Scientist: The site on this AAA family ATPase from Rothia mixes exposed hydrophobic side chains with arginines. How does an 82-residue minibinder cover the greasy surface while accommodating the charges?

The target is: MITLVTGAPASGKSTYVRYHAKPGDVIIDLDKIKEFARGDEKLAARLRTAFENRMHTLTQDVWVVRTLTNPADRELYIRRHHVARVVELRAPGEILHSRARGRGDSQEVHEVIDRWLDQNPEMGSTPER

The starting binder is: DDDGEGESAEEIIKKLLEVLKKNGFDIDDVQIQPIDDDDDDDDIHMFLIRWPAGNKVVPYDQNNPEADELMEDFVKQLAKEQ

Co-folded model of the target and the binder:
């Protein structure tokens, strides 16, 4: 069974998985692929695709960590990769930005946080500012 | 090995075991399993590493001249998280 853990940068996705995954579960953190690739975006994209094409062959339960800012892309991802469960982590923007600053994240990360919040407003209510 | 053949999964597994041992893993307790490759156009190997305390998936792009160094970096990060 594949569980997708999604949310803005700094929303605690990796921590959530570490706390909830059972012994024997496979953890695939695709948000860390660019760091592994030493900033090489082409290599990062190739590696990410390679993981995603293979994770369905695992007999173990799988936890996939990915930001997936755009909701339409997330829906396609869920269908394409047979995601059985989605965990969406939310935190206030000021908390996300504070965590990203404390980690030394780039301005690009702060821009992704803003885009994620803009594209993923709270359901059924007028966004609060 | 020459440019036309690439490394076998067995050769990569031997390298991976050496790197794991260097980073404090008891290789007698480690199992390494190649993950099926459904895409013939992909020169990337994937391995599921299992040990008593956990597991991890490690990639190896045999066309990347830094593949061995990246594999070592991945294992170092894994040892740190353990």
């Amino acid at each position: 069974m594949i569980t997708l853990v999604t949310g803005a940068p700094a929303s605690g996705k990796s921590t959530y998985v570490r706390y909830h995954a059972k012994p024997g579960d496979v953890i695939i953190d695709l948000d860390k692929i660019k760091e592994f690739a030493r900033g090489d975006e082409k290599l990062a994209a190739r590696l990410r695709t390679a993981f995603e094409n293979r994770m369905h062959t695992l007999t173990q339960d799988v936890w996939v960590v990915r930001t997936l800012t755009n909701p339409a892309d997330r829906e396609l991802y869920i269908r394409r990769h047979h995601v059985a469960r989605v965990v969406e982590l939310r935190a206030p923007g000021e908390i996300l930005h504070s965590r990203a600053r404390g980690r030394g994240d780039s301005q690009e990360v702060h821009e992704v946080i803003d885009r994620w919040l803009d594209q993923n407003p709270e359901m059924g209510s007028t966004p609060e500012r | 090995d020459d440019d036309g053949e690439g490394e076998s999964a067995e050769e990569i597994i031997k390298k991976l075991l050496e790197v794991l041992k260097k980073n404090g893993f008891d290789i007698d307790d480690v199992q390494i399993q190649p993950i099926d490759d459904d895409d013939d156009d992909d020169d990337i190997h994937m391995f599921l590493i299992r040990w008593p305390a956990g597991n991890k998936v490690v990639p190896y792009d045999q066309n990347n001249p830094e593949a061995d160094e990246l594999m070592e970096d991945f294992v170092k990060q894994l040892a740190k998280e353990q």

Colleague: It lays strands and a helix against the hydrophobic residues and offers acidic side chains to the arginines. All structures and binding changes here are computed predictions, not measurements.

Scientist: Can I order N55E without worrying about losing binding?

Colleague: No, predicted binding drops. N55, on the binder's third strand, hydrogen-bonds to the backbone of target D25, and the variant has no reliable placement. Glutamate is longer, charged and unable to donate a hydrogen bond, which may explain the loss.

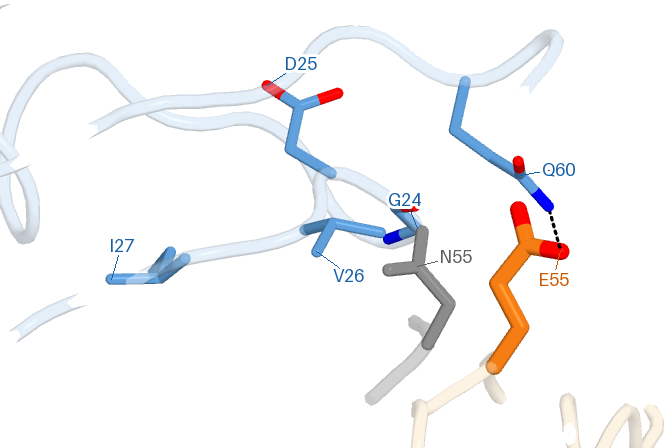
N55E beside target G24, D25 and V26, with the old side chain gray, the new one orange and target residues blue. Throughout, dashed lines are the polar contacts of just the one model drawn; a bond that most other predictions lack is treated as absent in the text.

Scientist: Judge the L70A variant: does binding drop?

Colleague: Yes, sharply, by prediction. L70, in the binder's second helix, rests against target F36 and R38. With alanine the binding mode becomes uncertain, probably because a methyl group cannot fill the leucine's space.

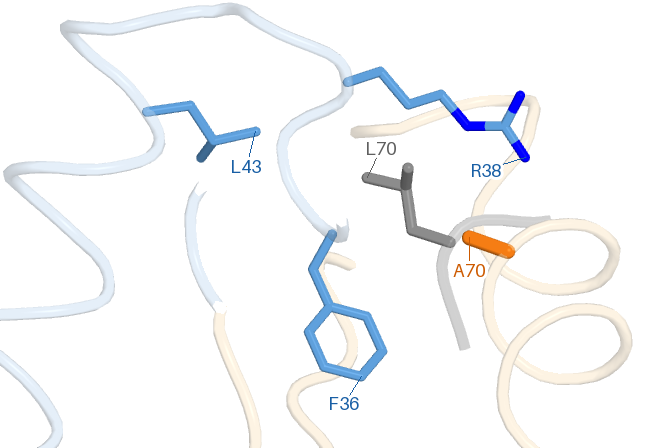
L70A with target F36, R38 and L43.

Scientist: I'd welcome your opinion on whether N55E/N64H pushes affinity up or down.

Colleague: Down, in the prediction. Binder loop residue N64 only grazes target L43, and the variant finds no convincing fit. N55E is unfavorable alone, and the histidine does not rescue it.

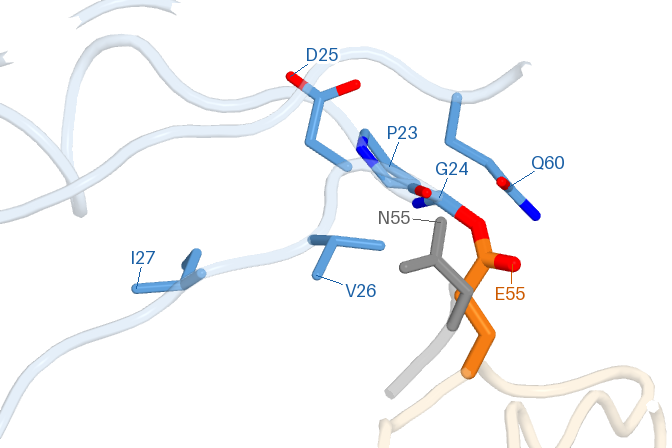
N55E near target G24, D25, V26 and Q60.

Scientist: Would D37W/D39N/L70Y be a gain or a loss?

Colleague: A predicted loss, without a dependable pose. In the binder's acidic loop, D37 lies against target R54, while D39 has no lasting contact. The variant removes their charges and puts bulky rings at 37 and 70, so the cause cannot be singled out.

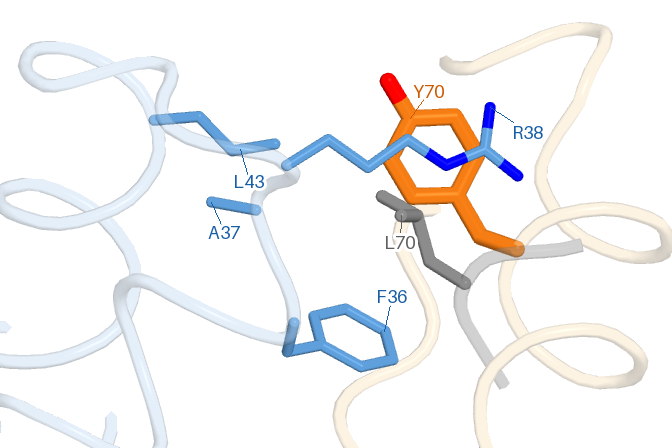
L70Y with target F36, A37, R38 and L43.

Scientist: Would you expect I35D/D37Y/D42E to loosen the binder's hold?

Colleague: Yes, the modelled hold is far looser and its geometry unresolved. These loop residues all meet target R54: I35 also touches target L58, and D42 forms a salt bridge. Putting a charge in place of the hydrophobic I35 could be costly, but the replacements are not separated.

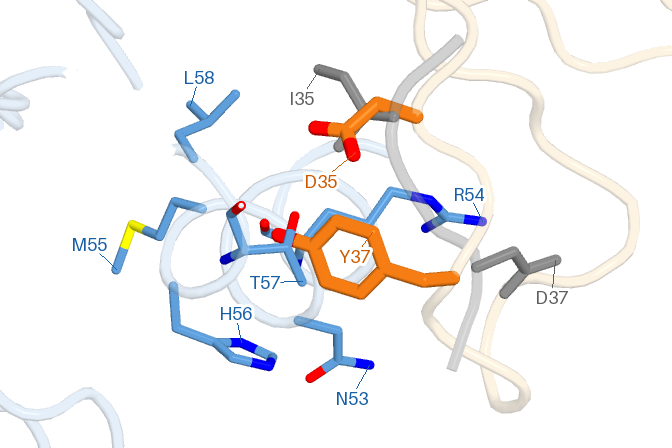
I35D and D37Y laid onto the earlier design's pose, near target R54, T57 and L58.

Scientist: Is V57I/N63K safe to order?

Colleague: Yes, predicted binding improves. On the third strand, V57 touches target F51, and isoleucine reaches target V26 and I28 too. In a loop, K63 brushes target R46, where N63 had no regular partner. Fuller hydrophobic packing is a plausible reason, though the lysine may contribute. This becomes the running best.

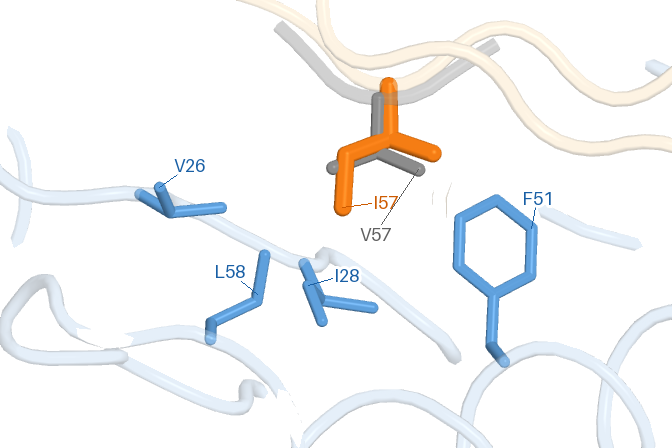
V57I among target V26, I28, F51 and L58.

Scientist: Judge D37N/I57L on that background: does binding drop?

Colleague: No, it is predicted to climb. N37 stays against target R54, so that contact needs no negative charge. L57 keeps the isoleucine's partners and adds target L58, while binder L70 picks up contact with target F36. Both replacements carry forward, with the credit unassigned.

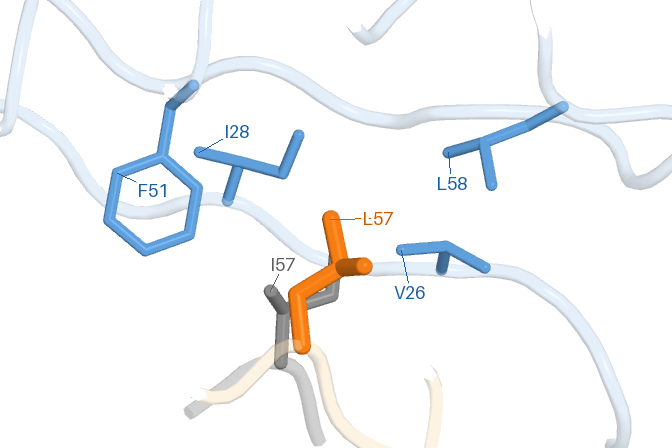
I57L among target V26, I28, F51 and L58.

Scientist: Does N37L/D38S/L70K push affinity up or down?

Colleague: Far down, as modelled, with no trustworthy pose. Binder D38 has no stable contact to lose, but N37 adjoins target R54, and L70 meets target F36 and R38. Lysine would bring positive charge beside an arginine, a possible cause that is not isolated here.

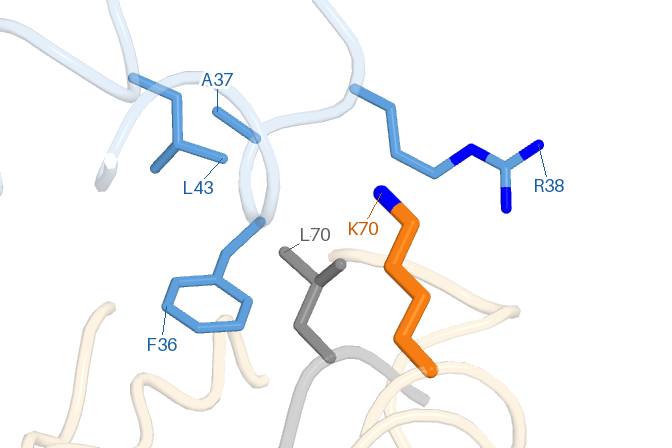
L70K with target F36, A37, R38 and L43.

Scientist: Would D36E be a gain or a loss?

Colleague: A computed loss. Binder loop residue D36 skims target R54, and glutamate skims both R54 and T57. Elsewhere, binder L70 loses target F36. The longer side chain may shift how the binder sits, though the local contacts explain little.

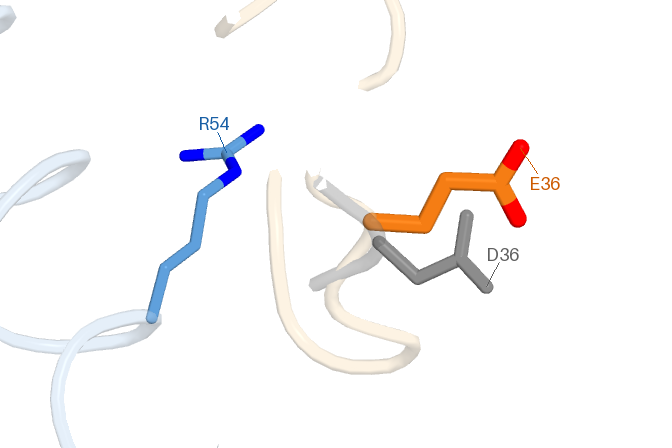
D36E beside target R54.

Scientist: Would you expect N64H/P65K to loosen the hold?

Colleague: Yes, the predicted hold loosens. H64 sits more fully against target L43 than asparagine does, and neither residue at binder position 65 engages the target. The contacts don't explain the decline, though losing proline could make this loop floppier.

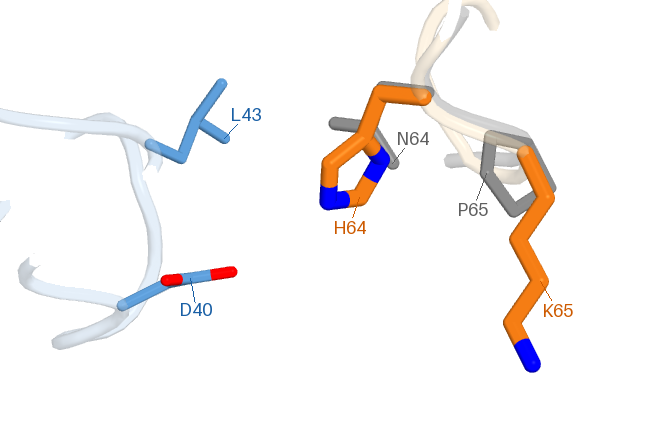
N64H and P65K near target D40 and L43.

Scientist: Can I order P59W without losing binding?

Colleague: No, expect a large drop. P59, on the third strand, nestles among target F36, L47 and F51. Tryptophan keeps L47 and reaches target I33 but gives up both phenylalanines, and binder L70 loses F36 too. New hydrogen bonds, from binder Q33 to target Q60 and from binder D36 and N37 to target R54, do not compensate. The spot seems to suit a compact ring.

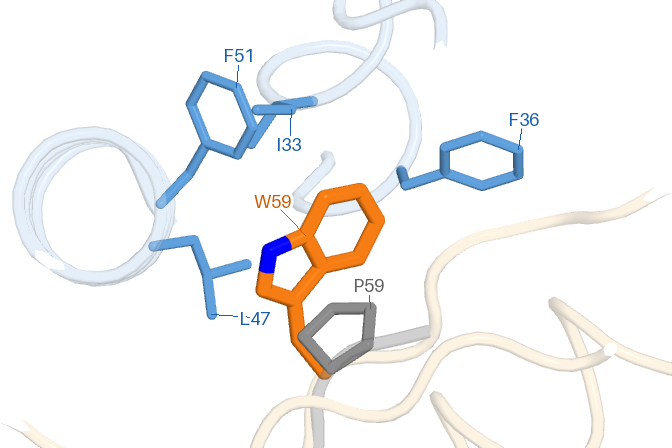
P59W with target I33, F36, L47 and F51.

Scientist: Judge I35V/L57I/V58L: does binding drop?

Colleague: No, computed binding climbs. V35 retains target R54 and L58. I57 holds target V26, F51 and L58 but lets go of I28. Next along the strand, the binder's new L58 reaches target F36, where valine had no consistent contact. That added coverage may drive the gain, though it is not tested alone. This is now the running best.

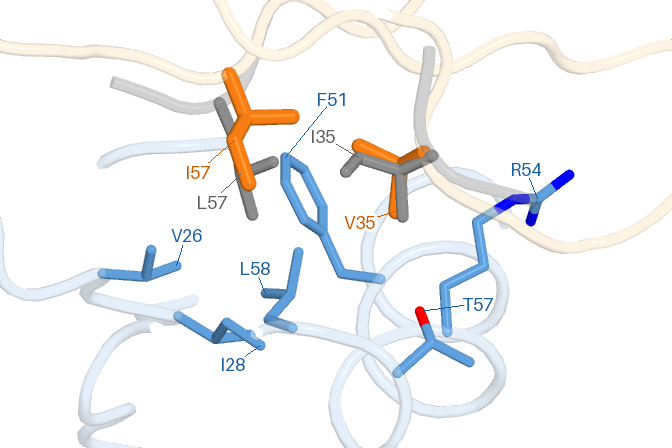
L57I and I35V with target V26, F51, R54 and L58.

Scientist: What is your opinion of M46D/I57L: affinity up or down?

Colleague: Steeply down, by prediction, with no settled arrangement. M46, on the binder's second strand, covers target A50, F51 and R54, and I57 adjoins it at F51. Leucine at 57 belonged to an earlier improvement, so suspicion falls on aspartate, whose charge would be costly to bury against a phenylalanine.

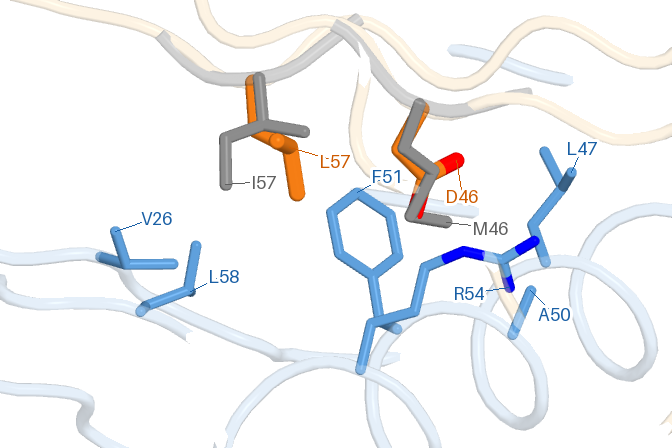
M46D and I57L laid onto the earlier design's pose, with target V26, A50, F51 and R54.

Scientist: Would M46L be a gain or a loss?

Colleague: A predicted gain. Leucine keeps target A50, F51 and R54, and binder N55 gains a hydrogen bond to target Q60. A less flexible hydrophobic side chain may fit the same surface at lower cost. M46L joins the running best.

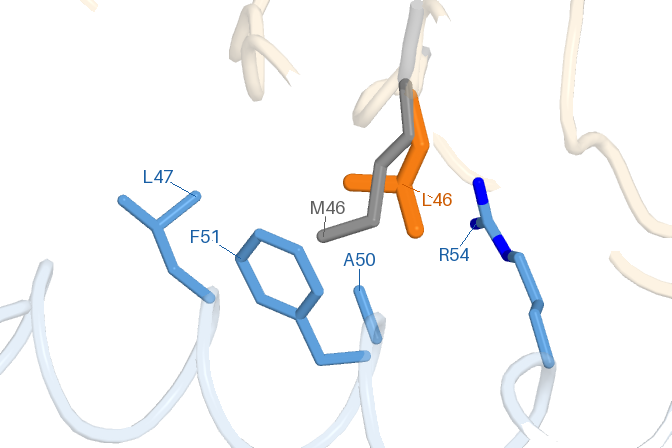
M46L with target L47, A50, F51 and R54.

Scientist: Would you expect L48H/I57M to loosen the hold?

Colleague: Yes, greatly, in the model. On the second strand, L48 now leans on target Q60, and histidine hydrogen-bonds to it instead. M57 keeps target V26 and F51 but loses target L58, while binder L46 slips off target A50. The hydrogen bond apparently cannot repay the lost packing, whichever replacement is responsible.

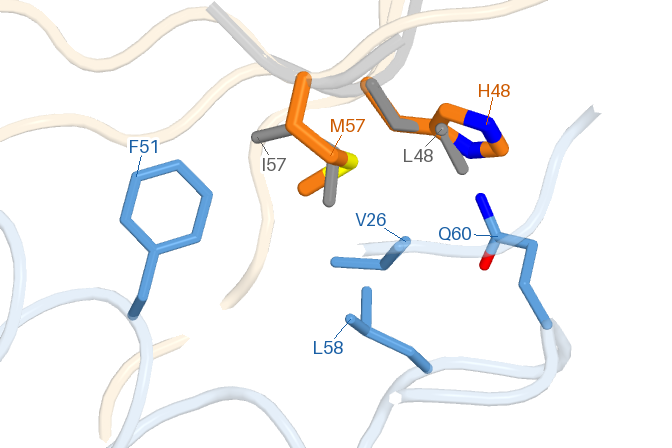
I57M and L48H with target V26, F51, L58 and Q60.

Scientist: Can I order D36E/L58K/L70F without worry?

Colleague: No, predicted binding falls heavily, and the placement is unreliable. In the running best, binder D36 forms a salt bridge with target R54, and binder L58 and L70 both meet target F36. The variant alters all of these, plausibly disturbing the cover over F36, and D36E was already unfavorable alone.

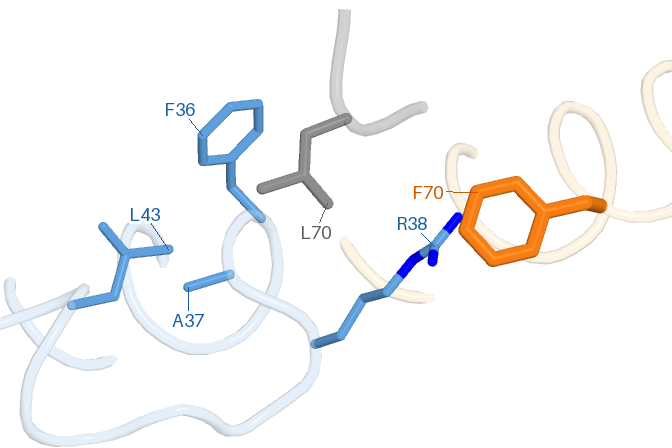
L70F laid onto the earlier design's pose, with target F36, A37, R38 and L43.

Scientist: Which design comes out best overall?

Colleague: The one carrying I35V/D37N/M46L/V57I/V58L/N63K. Its predicted binding is far better than the start's, with a confidently modelled interface.

Its sequence is: DDDGEGESAEEIIKKLLEVLKKNGFDIDDVQIQPVDNDDDDDDIHLFLIRWPAGNKILPYDQKNPEADELMEDFVKQLAKEQ

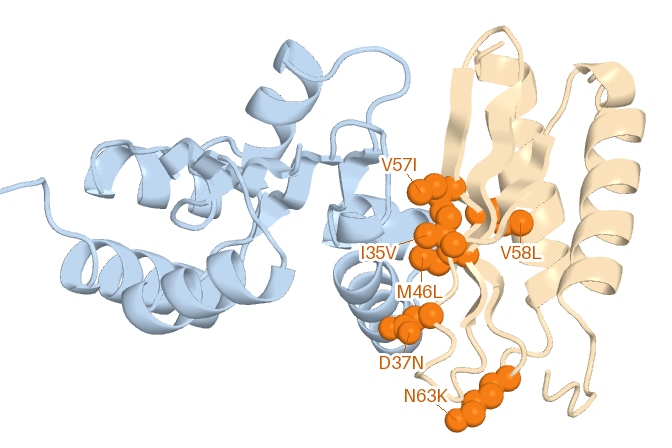
The final complex, target pale blue and binder pale orange, with side chains that differ from the start as orange spheres.

Scientist: So what does this target want from a binder?

Colleague: The predictions favor a closely fitted hydrophobic core. Around target F51, use leucine at binder position 46, isoleucine or leucine at 57, and proline at 59, with I44 against the same target helix. Around target F36, keep binder L58, L70 and F74. Valine or isoleucine at binder position 35 covers target L58.

At the rim, the favored design pairs binder D36 and D42 with target R54, binder D61 with target R46, and binder E66, E69 and D73 with target R38, although most of these salt bridges are not tested individually. Binder N55 supplies neutral hydrogen bonding to the target's G24 backbone and Q60.

The predictions argue against glutamate at binder positions 36 and 55, tryptophan at 59 and alanine at 70. With less certainty, since those replacements come in groups, they also discourage other departures from L70, charges at hydrophobic positions, and trading packing for hydrogen bonds.